# Tuning a nanobody against a Fic family protein

The target is a Fic family protein from Streptomycetaceae bacterium NBC_01309.

Target sequence: MRALGDKELISINKAVGGGGDLRHPALLGAVQATVYGRGFGKDLHPALADKAAALILGIVQLRPFADANERTALTAATLLARINGQRIVWVSHTESVAFVRAVATGHPPLSWIATRIAARLRPTETRPPKPPTIR

Starting nanobody, numbered sequentially along the chain: EVQLVESGGGLVQPGGSLRLSCTASGMYFAVLMMGWYRQAPGNQRELAATIIVETTPLYADSVKGRFTISRDKNTVYLQMNSLKPEDTAVYYCHLDLLTRGFVGPEYWGQGTQVTVSS

A model of the two together, with the target as the first chain:
Amino acid sequence: MRALGDKELISINKAVGGGGDLRHPALLGAVQATVYGRGFGKDLHPALADKAAALILGIVQLRPFADANERTALTAATLLARINGQRIVWVSHTESVAFVRAVATGHPPLSWIATRIAARLRPTETRPPKPPTIR
Amino acid sequence: EVQLVESGGGLVQPGGSLRLSCTASGMYFAVLMMGWYRQAPGNQRELAATIIVETTPLYADSVKGRFTISRDKNTVYLQMNSLKPEDTAVYYCHLDLLTRGFVGPEYWGQGTQVTVSS
């Protein structure tokens, strides 16, 4: 499973308008330990859906960035899926924002988040749609 | 509207090298991710190499140490060294934009064939 490192998460925060500033240098490492932690030689979160859920929960609960933690969480989970051959498919941007907001405010268990992400996972398409003919 | 123009594929003997390039035209937007996926016959499309924003490149384990991705503005290059028969695939340029704070749209090139055969 491919991971998003600290530099990727900071760059994502900048890209979504957060500025890239950390509230505390250790908080990002705490998020990464939550997502990629191991116990007794096993991943704590072996499935992509579980890792994406842990990533969202870690960022919105620990708030490692000065700003835009919810948008960073959503984008980071989306790219984590992309680099691992999958997509998280939402009905709309409104649904995705509402989901992340619910995680941030409702403090749901990790399994609640993971189940909803798993239900939305789709493999990267084997043949992209033809681009529109322009000119 | 963005179009991706790929080049550089071909036929090469095992141990050989190829260099792919992909240029995104029509861009005035934030690039979130740009790189290469590949698809061998009968397999699913898999990531080969990508650059997320302005970070260190990410590679598939199967190509680490042999492939090098680099980016110069709207162009991404994939240097493929020590090629093996298992590298035979169609290589697709991939672009993911960030639009108004959301991931997407994503774009794919038409694909370029790389064949490693003795």
């Amino acid at each position: 499973m491919r991971a998003l490192g600290d530099k990727e998460l900071i760059s994502i925060n900048k890209a979504v308008g957060g500025g890239g500033d950390l509230r505390h240098p250790a908080l990002l490492g705490a998020v990464q330990a939550t997502v990629y932690g191991r116990g007794f030689g096993k991943d704590l979160h072996p499935a992509l859906a579980d890792k994406a859920a842990a990533l969202i929960l870690g960022i919105v609960q620990l708030r490692p960035f000065a700003d835009a933690n919810e948008r960073t969480a959503l984008t980071a989970a989306t790219l984590l899926a992309r680099i691992n051959g999958q997509r998280i498919v939402w009905v709309s941007h409104t649904e995705s924002v509402a989901f992340v907001r619910a995680v941030a405010t409702g403090h749901p268990p990790l399994s609640w988040i993971a189940t909803r992400i798993a239900a939305r996972l789709r493999p990267t398409e084997t043949r992209p749609p033809k681009p529109p003919t322009i000119r | 509207e963005v179009q991706l123009v790929e080049s550089g594929g071909g036929l090469v003997q095992p141990g050989g090298s190829l260099r792919l390039s992909c240029t995104a035209s029509g861009m005035y937007f934030a690039v979130l991710m740009m790189g290469w996926y590949r698809q061998a016959p009968g397999n699913q499309r898999e990531l080969a190499a990508t650059i997320i924003v302005e970070t260190t490149p990410l590679y598939a384990d199967s190509v680490k140490g042999r492939f090098t991705i680099s980016r110069d503005k709207n162009t991404v290059y994939l240097q493929m060294n020590s090629l093996k028969p298992e590298d035979t695939a169609v290589y697709y340029c991939h672009l993911d934009l960030l639009t108004r704070g959301f991931v997407g749209p994503e774009y794919w090139g038409q694909g370029t064939q790389v064949t490693v055969s003795s």

Every structure and binding effect described here is computed, not measured.

## CDR2 and the helix around target Ser11

When introduced into the starting binder, Val53Leu is predicted to impair binding. Val53, in CDR2, rests against target Ser11, and leucine also reaches Ile12. However, binder Gln39 and Leu47 lose their packing on target Thr126 and Ile83. The longer side chain may nudge the nanobody out of place.

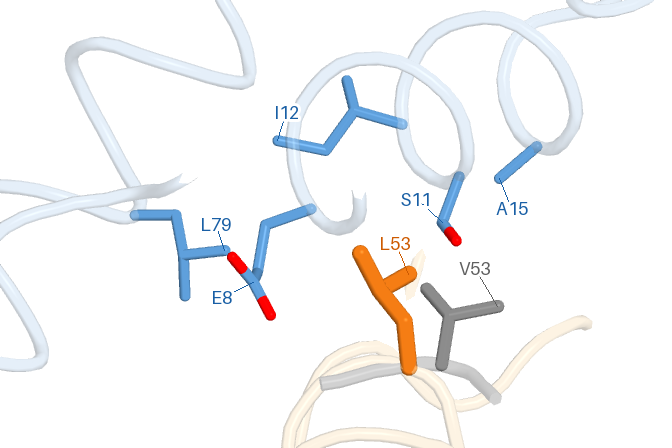
Val53Leu, with the old side chain gray, the new one orange, and target residues including Ser11 and Ile12 blue. In every panel, a dashed line is a polar contact in that particular model; the discussion ignores those that don't recur across predictions.

## CDR3 and the central helices

With Asp96Tyr, the binder likely ranks alongside the current lead, still the starting design. Asp96, in CDR3, forms a salt bridge with target Arg82. Tyrosine instead packs against Thr78, Leu79 and Arg82, which apparently compensates for the lost charge pair.

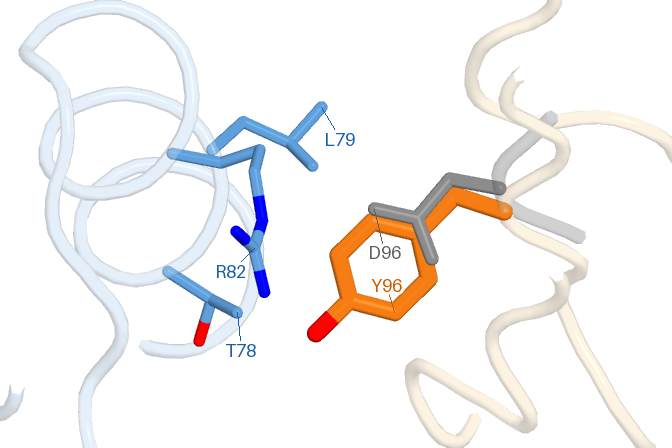
Asp96Tyr with target Thr78, Leu79 and Arg82.

Our model estimates that Gly101Val diminishes binding. This CDR3 glycine only grazes target Val16 and Thr75, and valine finds no stable partner. Neighboring Phe102 also slips off target Val97. A side chain that branches next to the backbone may strain the loop.

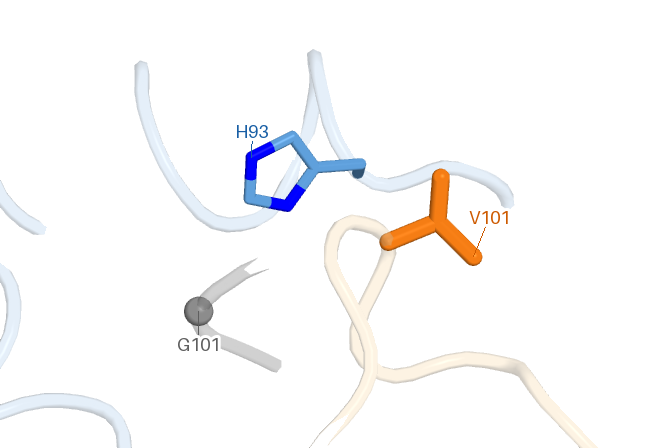
Gly101Val near target His93, with the old binder overlaid on the new pose.

Leu98Phe is predicted to impair binding severely. Leu98, in CDR3, covers target Ala15 and Val16. Phenylalanine keeps Ala15 but trades Val16 for Thr75, which binder Val103 then loses. Both side chains are hydrophobic, so the problem is probably the ring's size and shape.

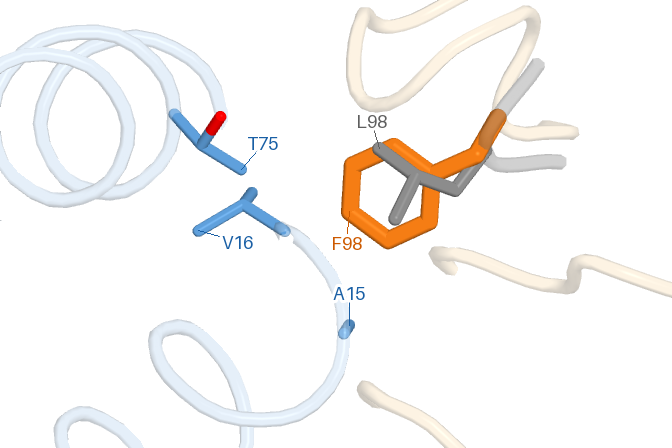
Leu98Phe with target Ala15, Val16 and Thr75.

## The CDR2 edge and CDR1

With Tyr59Leu, the binder likely ranks level with the current lead. Tyr59, in CDR2, hydrogen-bonds through its backbone to Arg2 in the target's N-terminal loop. Leucine only brushes that arginine, suggesting that neither the ring nor the bond is essential.

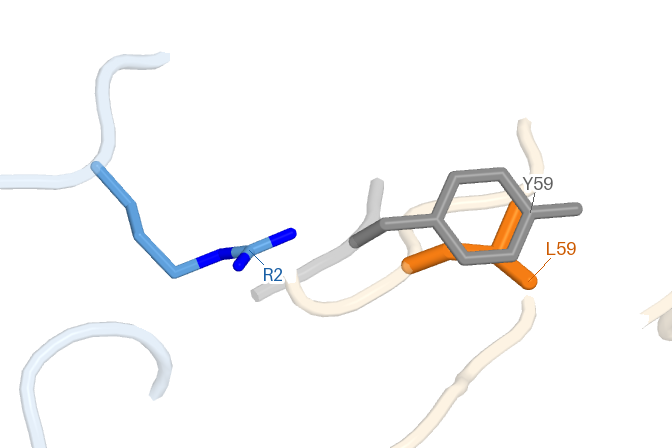
Tyr59Leu beside target Arg2.

Our model estimates that Leu32Trp weakens binding. Leu32, in CDR1, lies against target Leu79. Tryptophan keeps that contact and adds Thr75, but binder Leu98 loses target Val16. The bulky indole may crowd the adjacent CDR3 packing.

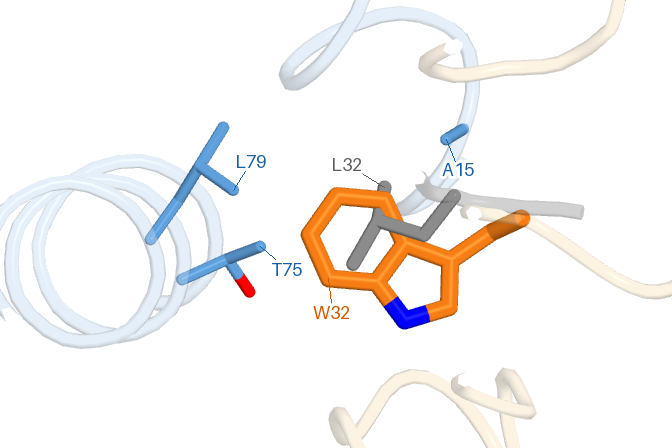
Leu32Trp with target Ala15, Thr75 and Leu79.

Tyr59Ser has essentially no predicted effect on binding. Serine preserves the backbone hydrogen bond to target Arg2, which needs no particular side chain. With leucine also tolerated, position 59 appears permissive.

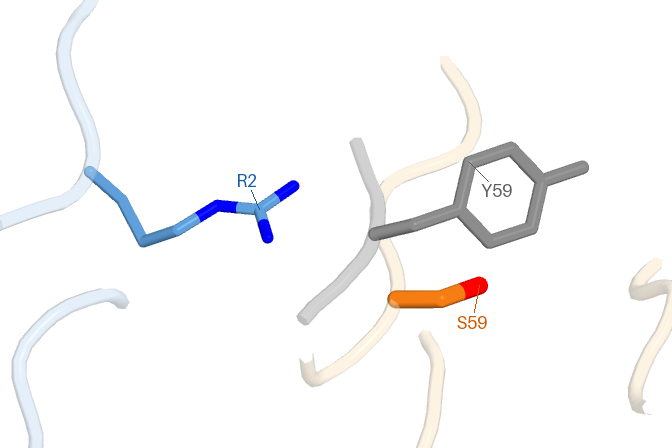
Tyr59Ser beside target Arg2.

With Leu32Asp, the binder likely ranks far below the current lead. Aspartate loses the packing on target Leu79 and makes no lasting contact of its own. The pose shifts, and framework Tyr37, Gln39 and Leu47 lose their target contacts. A carboxylate is costly to strip of water, and this nonpolar patch probably offers nothing in return.

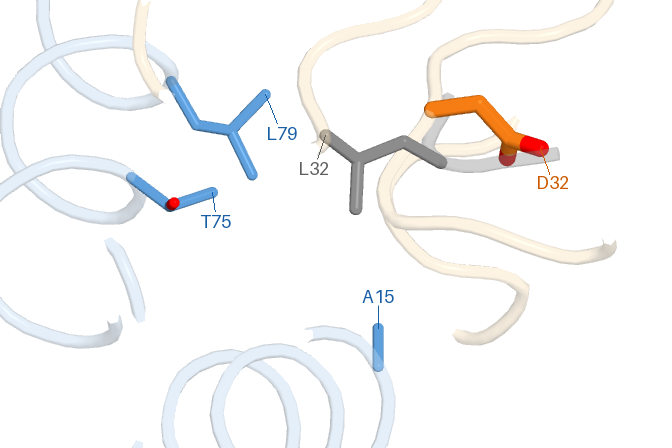
Leu32Asp with target Ala15, Thr75 and Leu79.

## CDR3 around target Arg82 and His93

Our model estimates that Asp96Leu boosts binding. Leucine replaces the salt bridge to target Arg82 with packing, plausibly along the arginine's hydrocarbon stem, while binder Glu106 still pairs with its charge. In CDR1, Leu32 moves to target Thr75 and Met33 picks up Leu79. Leucine may avoid aspartate's desolvation cost and fit better than tyrosine. This variant becomes the current lead.

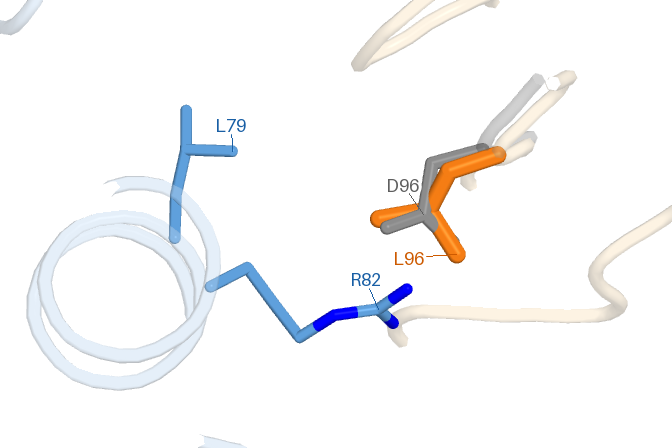
Asp96Leu with target Leu79 and Arg82.

Introduced into this new lead, Gly101His is predicted to leave binding about the same. Glycine skims target Thr75, whereas histidine lightly touches Arg71, Leu74 and Val97. Binder Phe102 again loses Val97, so that loss alone is unlikely to explain the Gly101Val penalty. Glycine stays.

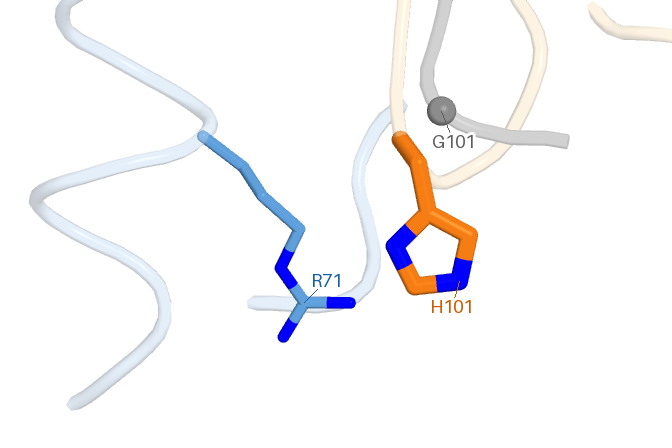
Gly101His near target Arg71.

With Phe102Ser + Glu106Trp, the binder likely ranks far below the current lead. Phe102 spans target His93 and Val97, but serine reaches only His93. Tryptophan packs against target Arg82 in place of the Glu106 salt bridge. Lost hydrophobic bulk, lost charge pairing or both could be responsible, and this variant cannot separate them.

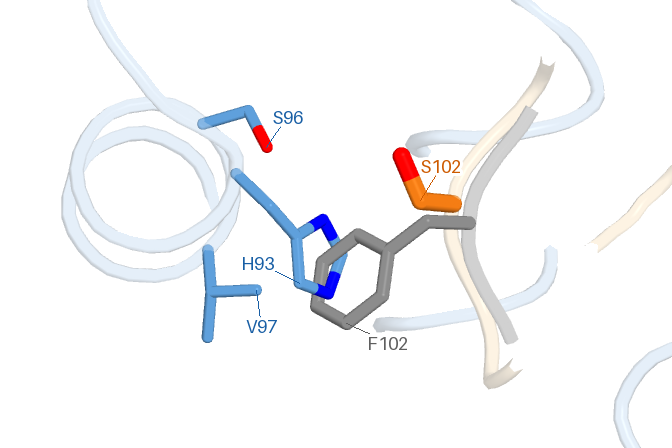
Phe102Ser with target His93, Ser96 and Val97.

## CDR2 near target Glu8 and Leu79

Our model estimates that Ile52Val + Thr55Val strengthens binding. Ile52 lies against target Glu8, whereas Val52 packs on Leu79, a more natural partner for a hydrophobic side chain. Thr55 only grazes target Lys7 and Ser11, and Val55 is similarly peripheral, also brushing Glu8. Neither mutation is tested alone, so the credit belongs to the pair. Both join Asp96Leu in the current lead.

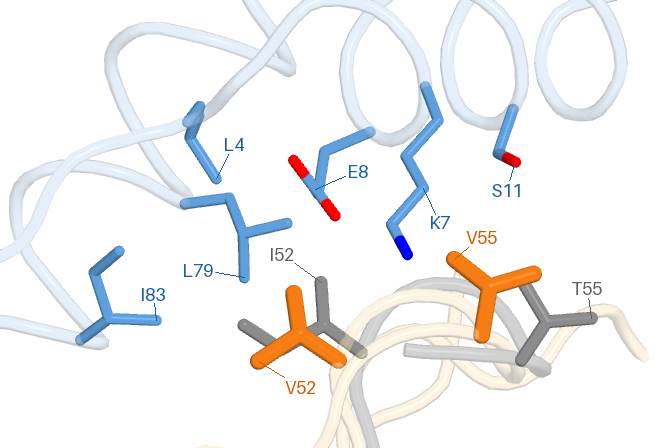
Ile52Val + Thr55Val with target residues including Lys7, Glu8, Ser11 and Leu79.

## The CDR3 tip

Val103Ser is predicted to impair binding. Valine packs against target Thr75 and Thr78, whose methyl groups offer a small nonpolar surface. Serine makes only glancing contact with Thr78, probably because it is too small and polar to cover that surface.

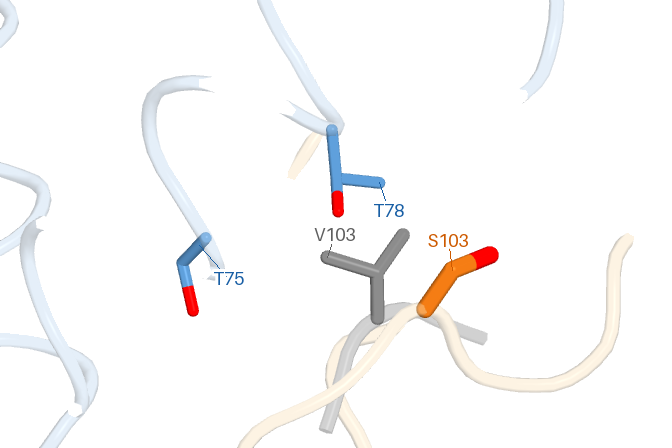
Val103Ser with target Thr75 and Thr78.

With Phe102Ile, the binder likely ranks alongside the current lead. Isoleucine holds on to target His93 and gives up Val97, so an aromatic ring seems unnecessary here. Serine kept the same contact in the earlier double mutant, but it is polar and smaller, so we still cannot blame Glu106Trp alone. Phe102 stays.

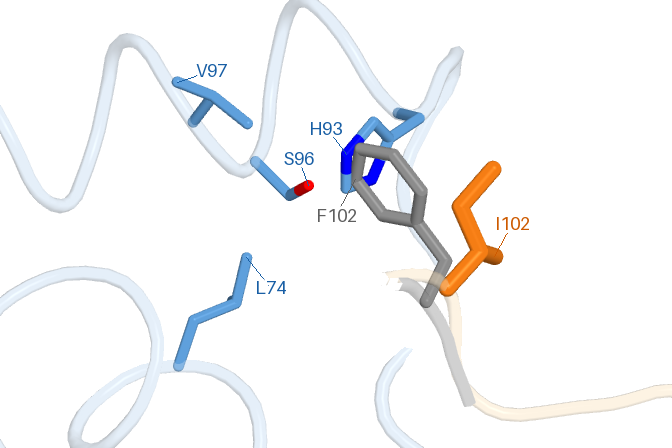
Phe102Ile with target Leu74, His93, Ser96 and Val97.

## The CDR2 turn

Our model estimates that Val53Leu + Glu54Gly sharply diminishes binding. Val53 touches target Glu8 and Ser11, and leucine adds Ile12 and Leu79, but binder Thr56 loses its packing on Glu8. Position 54 has no persistent contact as either residue. Val53Leu was unfavorable alone in the starting design and probably contributes again, while glycine may loosen the loop.

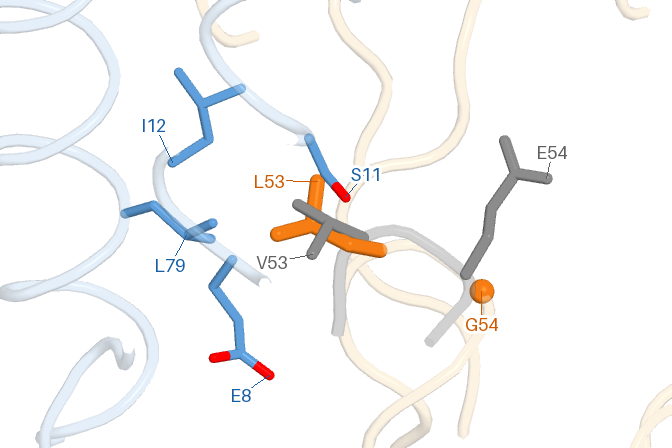
Val53Leu + Glu54Gly with target Glu8, Ser11, Ile12 and Leu79.

Thr56Ser is predicted to make little difference to binding. Threonine and serine both hydrogen-bond to target Glu8 and pack against it. Each has a hydroxyl suited to a carboxylate, and threonine's methyl group appears dispensable. Thr56 stays.

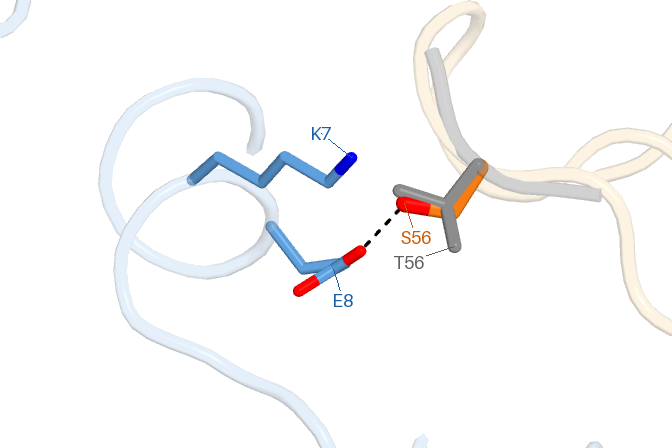
Thr56Ser with target Lys7 and Glu8.

## The whole interface

The best design carries Ile52Val + Thr55Val + Asp96Leu. It is predicted to bind better than the starting nanobody, and its interface is modelled with confidence.

Final sequence: EVQLVESGGGLVQPGGSLRLSCTASGMYFAVLMMGWYRQAPGNQRELAATIVVEVTPLYADSVKGRFTISRDKNTVYLQMNSLKPEDTAVYYCHLLLLTRGFVGPEYWGQGTQVTVSS

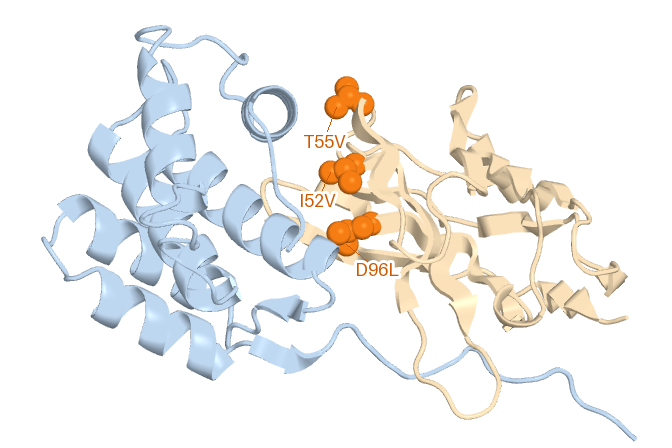
The final complex, with the target pale blue, the binder pale orange and the mutated side chains as orange spheres.

The predictions favor modestly sized hydrophobic side chains against this target's helices. In CDR3, that means Leu96 on target Arg82, Leu98 on Ala15 and Val16, Val103 on Thr75 and Thr78, and phenylalanine or isoleucine at 102 against His93. Binder Leu32, Met33 and Val52 cover target Thr75 and Leu79, with Val52 supported only together with Val55. Valine suits position 53, beside target Ser11.

The favored design also keeps Glu106 paired with target Arg82 and a hydroxyl at 56 for target Glu8, although neither interaction is shown to be essential. Position 59 tolerates quite different side chains.

The predictions argue against extra bulk at binder positions 32, 53 and 98, aspartate at 32, valine at 101, serine at 103, and Phe102Ser + Glu106Trp. Larger residues often touch more of this target yet are predicted to bind less well, so judge each by how it fits with its neighbors.